Designing a minibinder against a DUF2442 domain-containing protein

This site on a DUF2442 domain-containing protein poses a problem of mixed chemistry. Aliphatic and aromatic side chains lie beside loops rich in acidic residues, and a binder that covers them must make up for the water it strips from each polar group.

The target sequence is: MYPSVKEVVPGDDYIISVVFDNGECGTLDMKPLLDFGVFQWIKDYDAFKRVRVAFDTIEWDCRVDLDPEYVYARCKAGKAA

The starting design, a 65-residue minibinder, is: SAERAYKRKVYALLRELVKEYPNHTEEVKLEIMRRVVAKLTPEERRFFDFEKMYIMALSVIIEYQ

Predicted structure:
Amino acid sequence: MYPSVKEVVPGDDYIISVVFDNGECGTLDMKPLLDFGVFQWIKDYDAFKRVRVAFDTIEWDCRVDLDPEYVYARCKAGKAA
Amino acid sequence: SAERAYKRKVYALLRELVKEYPNHTEEVKLEIMRRVVAKLTPEERRFFDFEKMYIMALSVIIEYQ
Repeated sequence: MYPSVKEVVPGDDYIISVVFDNGECGTLDMKPLLDFGVFQWIKDYDAFKRVRVAFDTIEWDCRVDLDPEYVYARCKAGKAA
Repeated sequence: SAERAYKRKVYALLRELVKEYPNHTEEVKLEIMRRVVAKLTPEERRFFDFEKMYIMALSVIIEYQ
């Protein structure tokens, strides 16, 4: 069980800000994924910026999206003191 | 929506099936996809898109590596 993504804002250095529908927020650093498979398609900054909320998660115009459980887990893991 | 439910089910199946294989060669990825499709109802299969599911499978493999 995980909250749905409500808002996504692409930032500098391939970092994405995410707001969930439960009021929680966090960031995703996409750099570790960019050298692998389909994520290489968003290394181009114009492509990286073209991201939107899709269903429970985020999706780029090039059809790459993220597992919504992964998105929340990464944001939740980043909230440890 | 029916498409939202479809994607949730596919991601759930992919998360489990990826764990069953130690290596994710092209042949293994295609086998995982065939096993996902086999677990879908006829109604859910209407949303099936080979390229999209391949992207989803690769995403799961990379995200959890």

All structures and outcomes here are computed predictions, and none has been confirmed by experiment.

The binder starts with helices 1 and 4 facing the target. Helix 1 runs past the target's F55, D56 and the stretch from D65 to E69, while helix 4 reaches the target's V38, F39, R63 and Y70. Each mutant is made from, and compared with, the best design so far, called the parent sequence.

After E63L, predicted binding to the target improves. In helix 4, the binder's glutamate lies against the target's F39, L66 and Y70 and hydrogen-bonds to the backbone of D67, whose negative charge is close to its own. Leucine gives up that hydrogen bond, keeps the nonpolar contacts and also reaches the target's L33. The likely benefit is that a hydrophobic patch now holds a hydrophobic side chain, with no repulsion from the nearby acid. E63L joins the parent sequence.

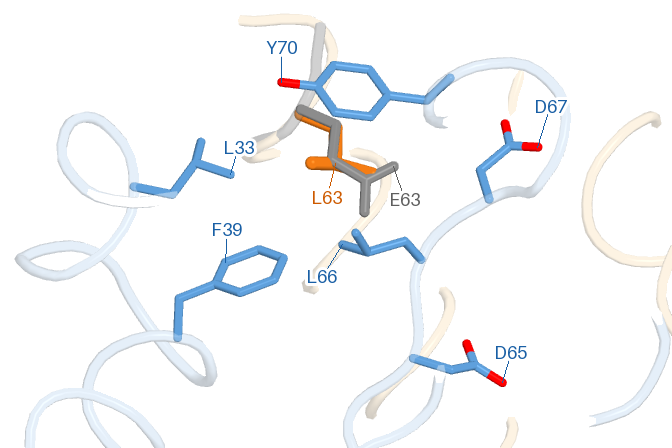
E63L with the target's L33, F39, D65, L66, D67 and Y70, showing the old side chain in gray, the new one in orange and target residues in blue. Each close-up shows one of several predicted models, with close polar atoms joined by dashes; a bond that most other predictions lack is treated as absent in the text.

For Y11E, the direction of predicted binding is sharply downward. The binder's Y11, in helix 1, hydrogen-bonds to the target's D65 and rests against L66, D67 and P68. The mutant cannot be placed reliably on the target, so its contacts are unknown. Plausibly, it suffers both from losing the ring and from bringing a negative charge between the target's aspartates. The tyrosine stays.

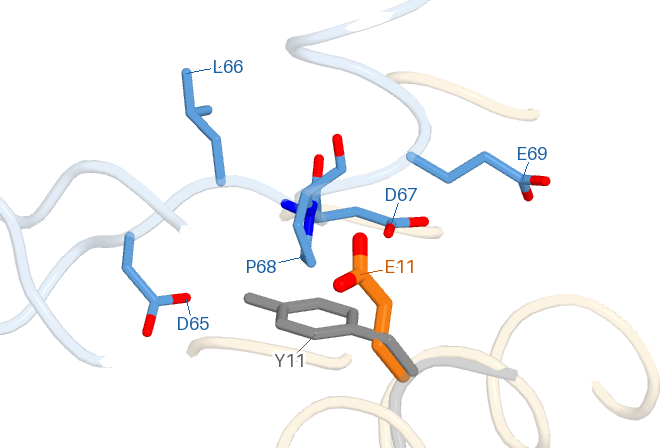
Y11E, overlaid on the parent's pose, with the target's D65, L66, D67, P68 and E69.

The Y64N mutant is predicted to be strongly affinity-lowering. Near the end of helix 4, the binder's Y64 hydrogen-bonds to the target's D67 and lies against both D67 and Y70. With asparagine, no dependable bound arrangement emerges. An amide can form hydrogen bonds too, but it probably lacks the reach and broad surface that tyrosine offers here. The mutation is dropped.

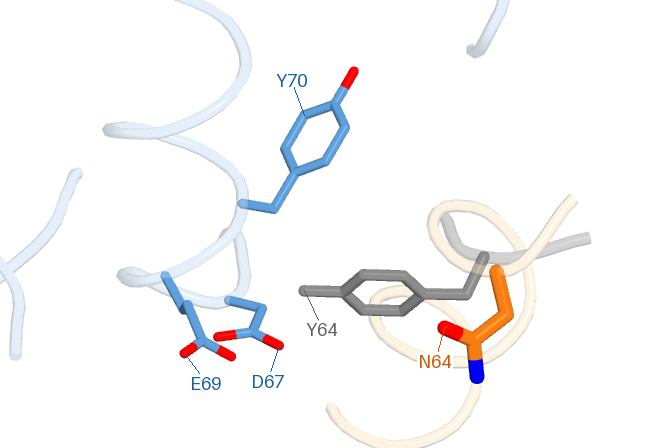
Y64N with the target's D67, E69 and Y70.

With E51Y and L63Y together, the binder is expected to bind far more weakly than the parent sequence. These helix 4 mutations remove the glutamate that forms a salt bridge with the target's R63, and the leucine seated among the target's L33, F39, L66 and Y70. The modelled complex is too uncertain to read. Tyrosine may be too bulky at position 63, but the damage cannot be assigned to either mutation alone, and neither is kept.

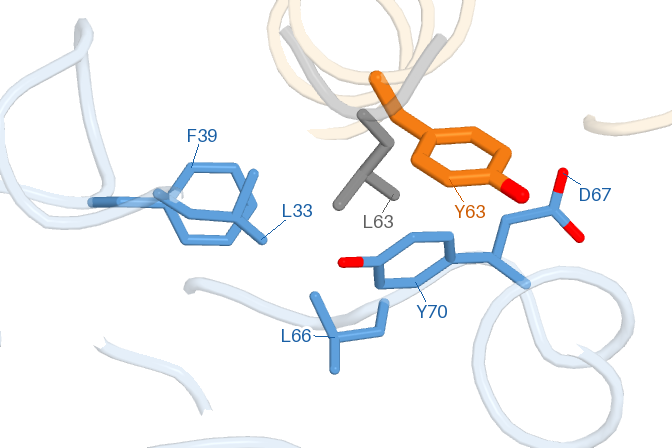
L63Y with the target's L33, F39, L66, D67 and Y70.

Modelled binding improves after L58E. In helix 4, the binder's leucine touches the target's V38. Glutamate keeps that contact, extends to the target's G37 and hydrogen-bonds to the backbone of V38. The binder's S59 also regains a hydrogen bond to the target's D65 backbone, lost with E63L. Glutamate may suit this spot because its methylene groups can pack while its carboxylate accepts a hydrogen bond. L58E is carried forward.

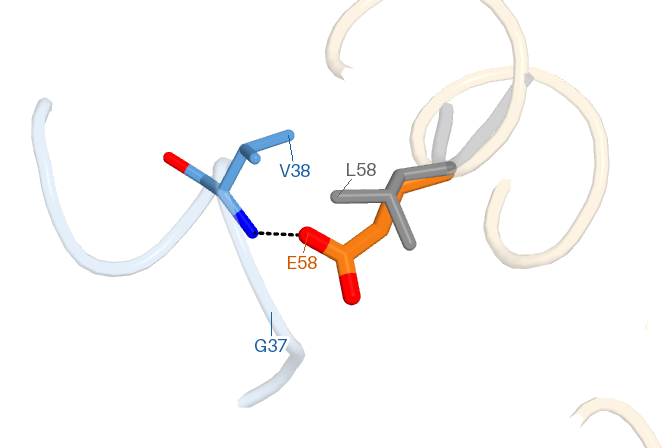
L58E with the target's G37 and V38.

S59D moves predicted binding downward. The binder's serine, in helix 4, sits against the target's F39 and hydrogen-bonds to the backbone of D65. Aspartate still touches F39, but loses the hydrogen bond and puts its charge near that of D65. A hydroxyl can donate a hydrogen bond and a carboxylate cannot, which, along with the repulsion, probably explains the loss. The parent sequence keeps serine.

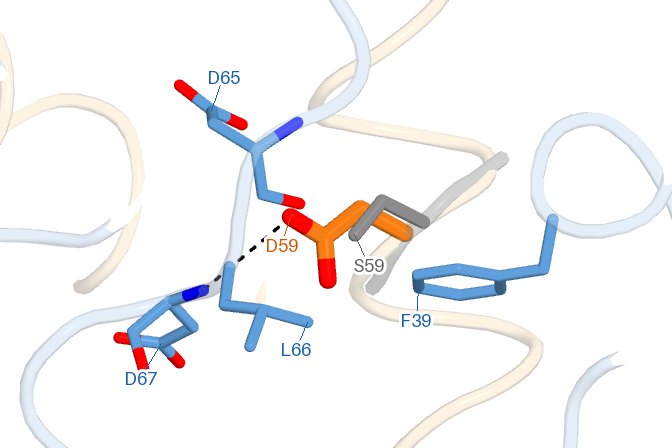
S59D with the target's F39, D65, L66 and D67.

R15L is computed to be affinity-lowering. From helix 1, the binder's arginine lies along the target's D67 and E69 and forms salt bridges with both. Leucine only grazes them. A shorter, uncharged side chain has little to offer these carboxylates, so the lost charge pairing is the likely cause. R15 is retained.

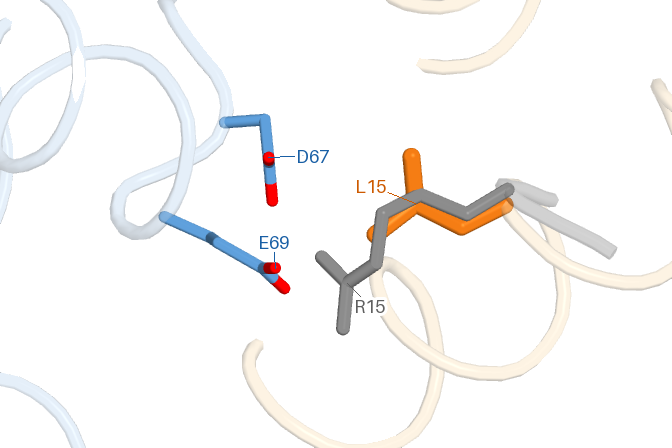
R15L with the target's D67 and E69.

The D49Q mutant is predicted to bind more weakly than the parent sequence. The binder's D49, in a loop, forms a salt bridge with the target's R63, which neutral glutamine hardly contacts. The binder's E51 also loses its bridge to that arginine, and the positive charge of the binder's K52 now lies close to it. The mutation seems to upset a small network of charges, and it is set aside.

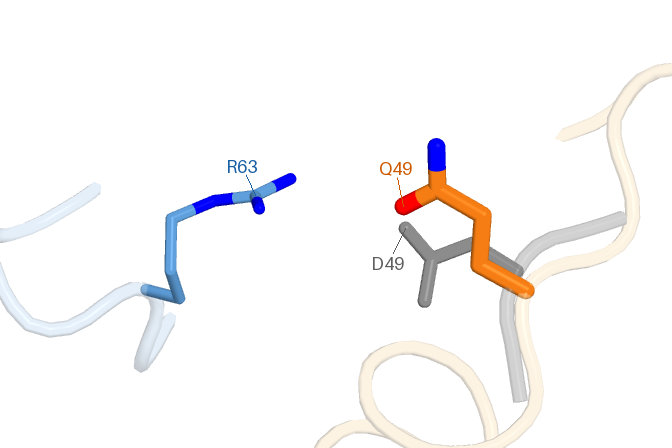
D49Q with the target's R63.

After I55L, predicted binding is essentially unchanged. The binder's isoleucine, in helix 4, nestles against the target's V38, W41, R63 and V64, and leucine keeps all of these except V64. The backbone hydrogen bond made by the binder's S59 also disappears, at no evident net cost. Position 55 appears to tolerate a change of branching in a nonpolar side chain of the same size. With nothing gained, isoleucine stays.

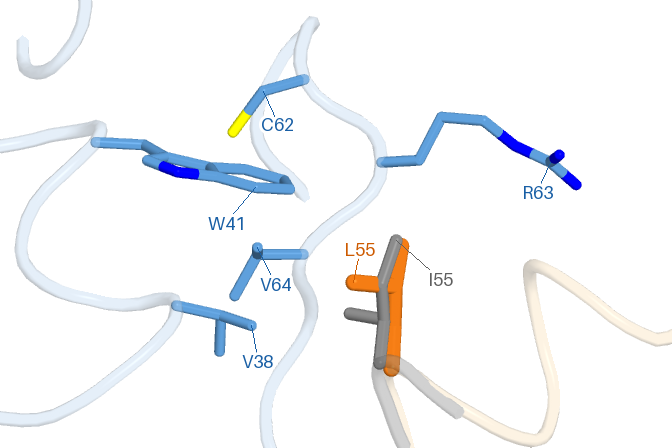
I55L with the target's V38, W41, C62, R63 and V64.

R4N and R15H together send modelled binding steeply downward. In helix 1, the binder's R4 contacts the target's F55 and forms a salt bridge with D56; asparagine keeps F55 but offers D56 only a hydrogen bond. Histidine at binder position 15 likewise replaces the salt bridges to the target's D67 and E69 with a hydrogen bond to D67. The effects cannot be separated, but together they suggest that largely neutral hydrogen-bonding groups are poor substitutes for positive charge here. Both arginines remain.

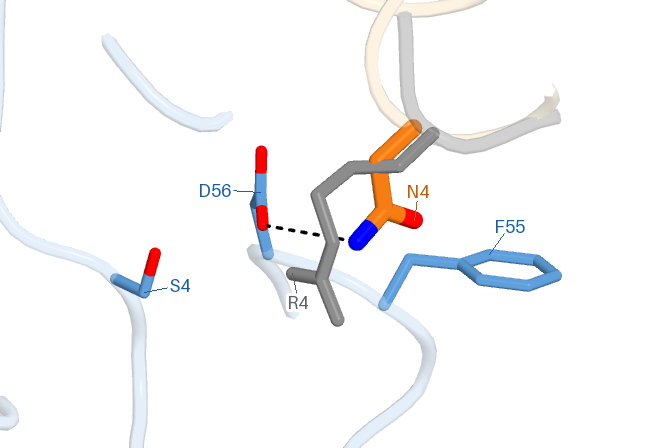
R4N with the target's S4, F55 and D56.

The R8E mutation is predicted to lower affinity. The binder's R8, one helical turn from R4, also forms a salt bridge with the target's D56. Glutamate loses it and merely brushes the target's Y2. Reversing the charge presumably makes helix 1 a poorer match for the acidic surface opposite, and the mutation is not kept.

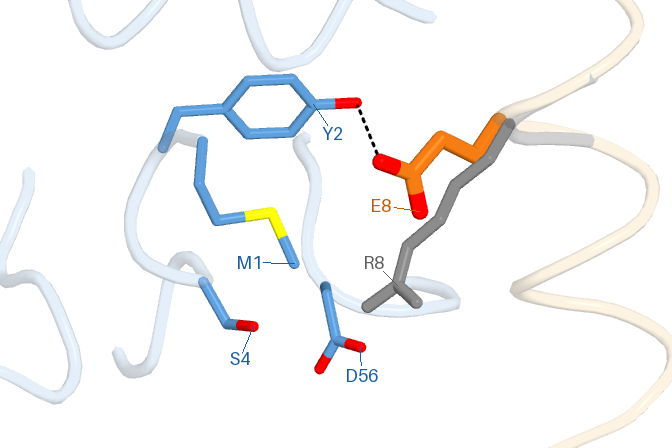
R8E with the target's M1, Y2, S4 and D56.

With L63N, the binder is expected to bind more weakly than the parent sequence. Of the leucine's partners on the target, L33, F39, L66 and Y70, asparagine holds only Y70. New contacts elsewhere, including those of the binder's S59 with the target's L66 and D67, do not compensate. Since asparagine is uncharged, this suggests that leucine contributes through nonpolar packing, beyond simply removing the original acid. Leucine stays.

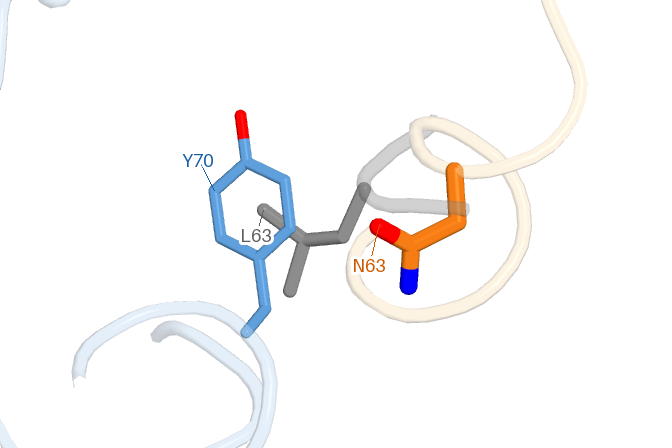
L63N with the target's Y70, with the parent binder overlaid on the mutant's pose.

Predicted binding improves after the paired mutations K7Y and T25S. In helix 1, the binder's K7 touches the target's F55 and forms a salt bridge with D65, whereas tyrosine keeps only F55. Binder position 25, in a loop, has no lasting target contact as either threonine or serine. The binder's D49 and E51 also lose their salt bridges to the target's R63, so these seem dispensable in this setting. An aromatic ring may pack better on F55, but the contacts do not establish why the pair helps, and neither mutation is tested alone. Both enter the parent sequence.

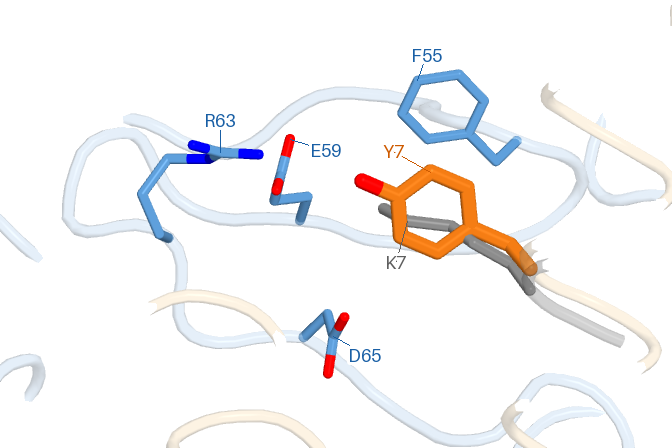
K7Y with the target's F55, E59, R63 and D65.

For R4L combined with Y64K, computed binding falls sharply. Leucine at binder position 4 still rests on the target's F55 and D56 but cannot form the salt bridge. Lysine at binder position 64 makes no stable contact, giving up tyrosine's packing and hydrogen bonds with the target's D67 and Y70. The result agrees with Y64N, although either mutation could contribute. Both are discarded.

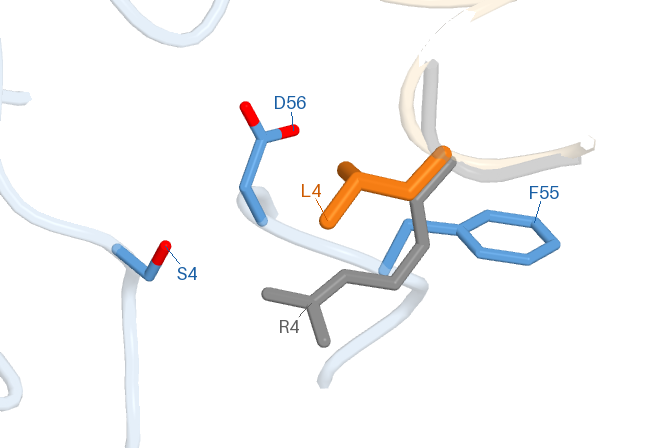
R4L with the target's S4, F55 and D56.

The A5E mutant is modelled as affinity-enhancing. Binder position 5 lies in helix 1, but neither alanine nor glutamate consistently touches the target, and no contacts change elsewhere. The interface therefore does not explain the gain. An effect on the helix itself is possible, though speculative. A5E is carried forward.

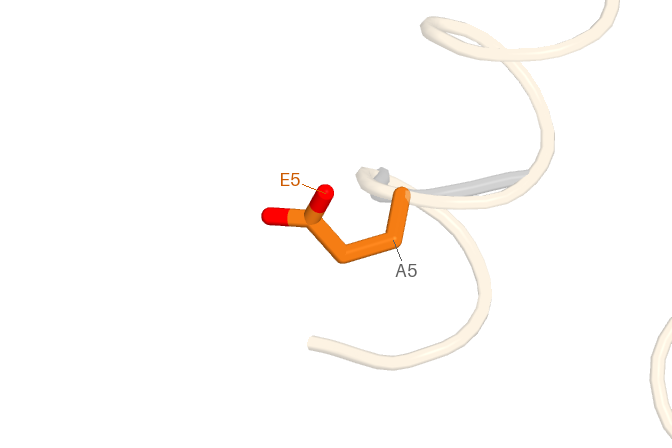
A5E on the binder, with no target residue close enough to be drawn.

The Y11R mutant is predicted to bind far more weakly than the parent sequence. Tyrosine spans the target's D65 through P68 and hydrogen-bonds to D65, while arginine touches only P68. The binder's R15 also loses its packing against the target's D67 and E69, and a few new contacts elsewhere do not offset this. With both glutamate and arginine faring badly, position 11 probably depends on tyrosine's shape and hydrogen bonding. Y11 is retained.

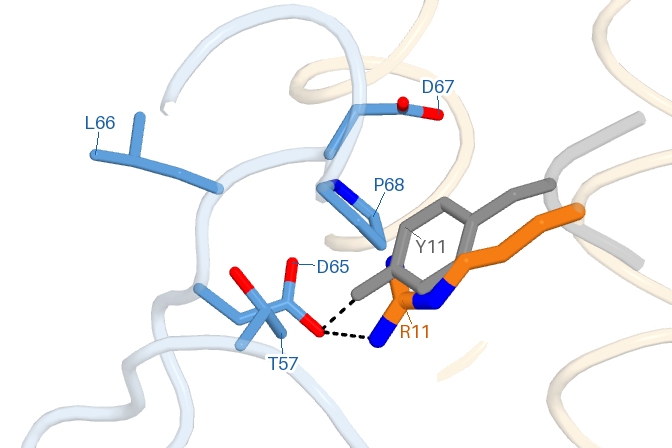
Y11R with the target's T57, D65, L66, D67 and P68.

After Q65F, predicted binding is reduced. The binder's last residue, Q65, only skims the target's F36. Phenylalanine forms no persistent contact with that ring or any other target residue, and the binder's E58 loses touch with the target's G37. A hydrophobic group without a partner may be unhelpful at the chain end. Glutamine stays.

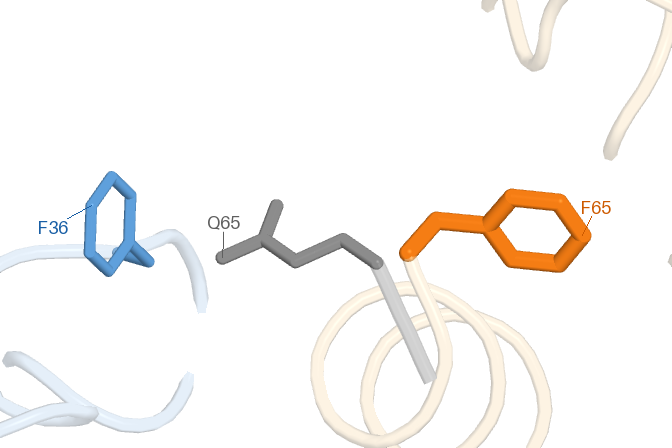
Q65F with the target's F36.

Q65W shifts predicted binding downward. Tryptophan gives up glutamine's glancing contact with the target's F36 and finds no steady replacement. So small a change in contacts does not fully explain the loss, but neither aromatic residue appears to settle onto the target from this position. The parent sequence is unchanged.

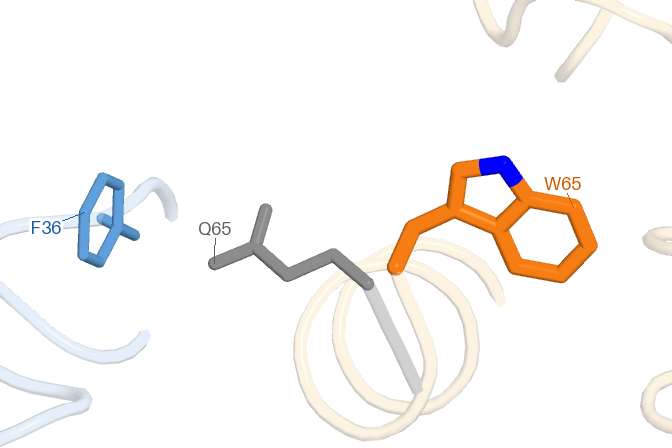
Q65W with the target's F36.

The best design overall carries A5E, K7Y, T25S, L58E and E63L. It is predicted to bind far better than the starting design, and its interface is modelled with confidence.

Its sequence is: SAEREYYRKVYALLRELVKEYPNHSEEVKLEIMRRVVAKLTPEERRFFDFEKMYIMAESVIILYQ

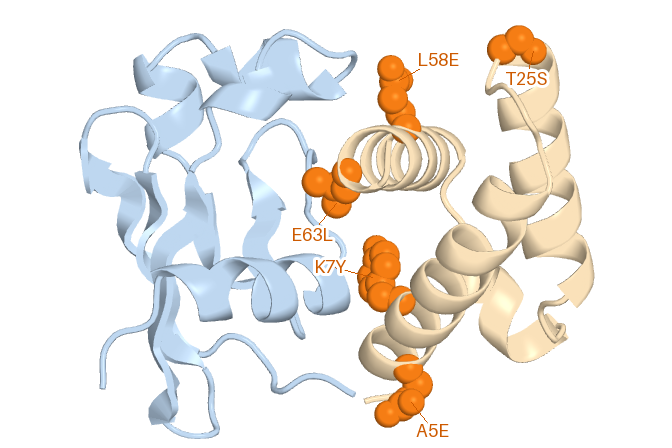
The final complex, with the target in pale blue, the binder in pale orange and side chains that differ from the start as orange spheres.

On the binder's helix 1, the predictions favor arginines facing the target's acids: R4 and R8 at D56, and R15 at D67 and E69. The case for R4 is less direct, since it changes only alongside other mutations. They also favor tyrosines at binder positions 11 and 64, which combine packing with hydrogen bonds to the target's D65 and D67, respectively. The binder's Y7 and S25 are supported only as a pair, and its E5 helps for reasons the contacts do not reveal.

On helix 4, the predictions favor leucine at position 63, against the target's L33, F39, L66 and Y70, with isoleucine or leucine at 55, serine at 59 and glutamate at 58, beside the target's G37 and V38. They disfavor acids at binder positions 8, 11, 59 and 63, all near target carboxylates, as well as asparagine at 63 or 64 and aromatic residues at the C terminus. Nor is positive charge a universal answer to this acidic surface: at binder position 11, the predictions strongly prefer tyrosine to arginine.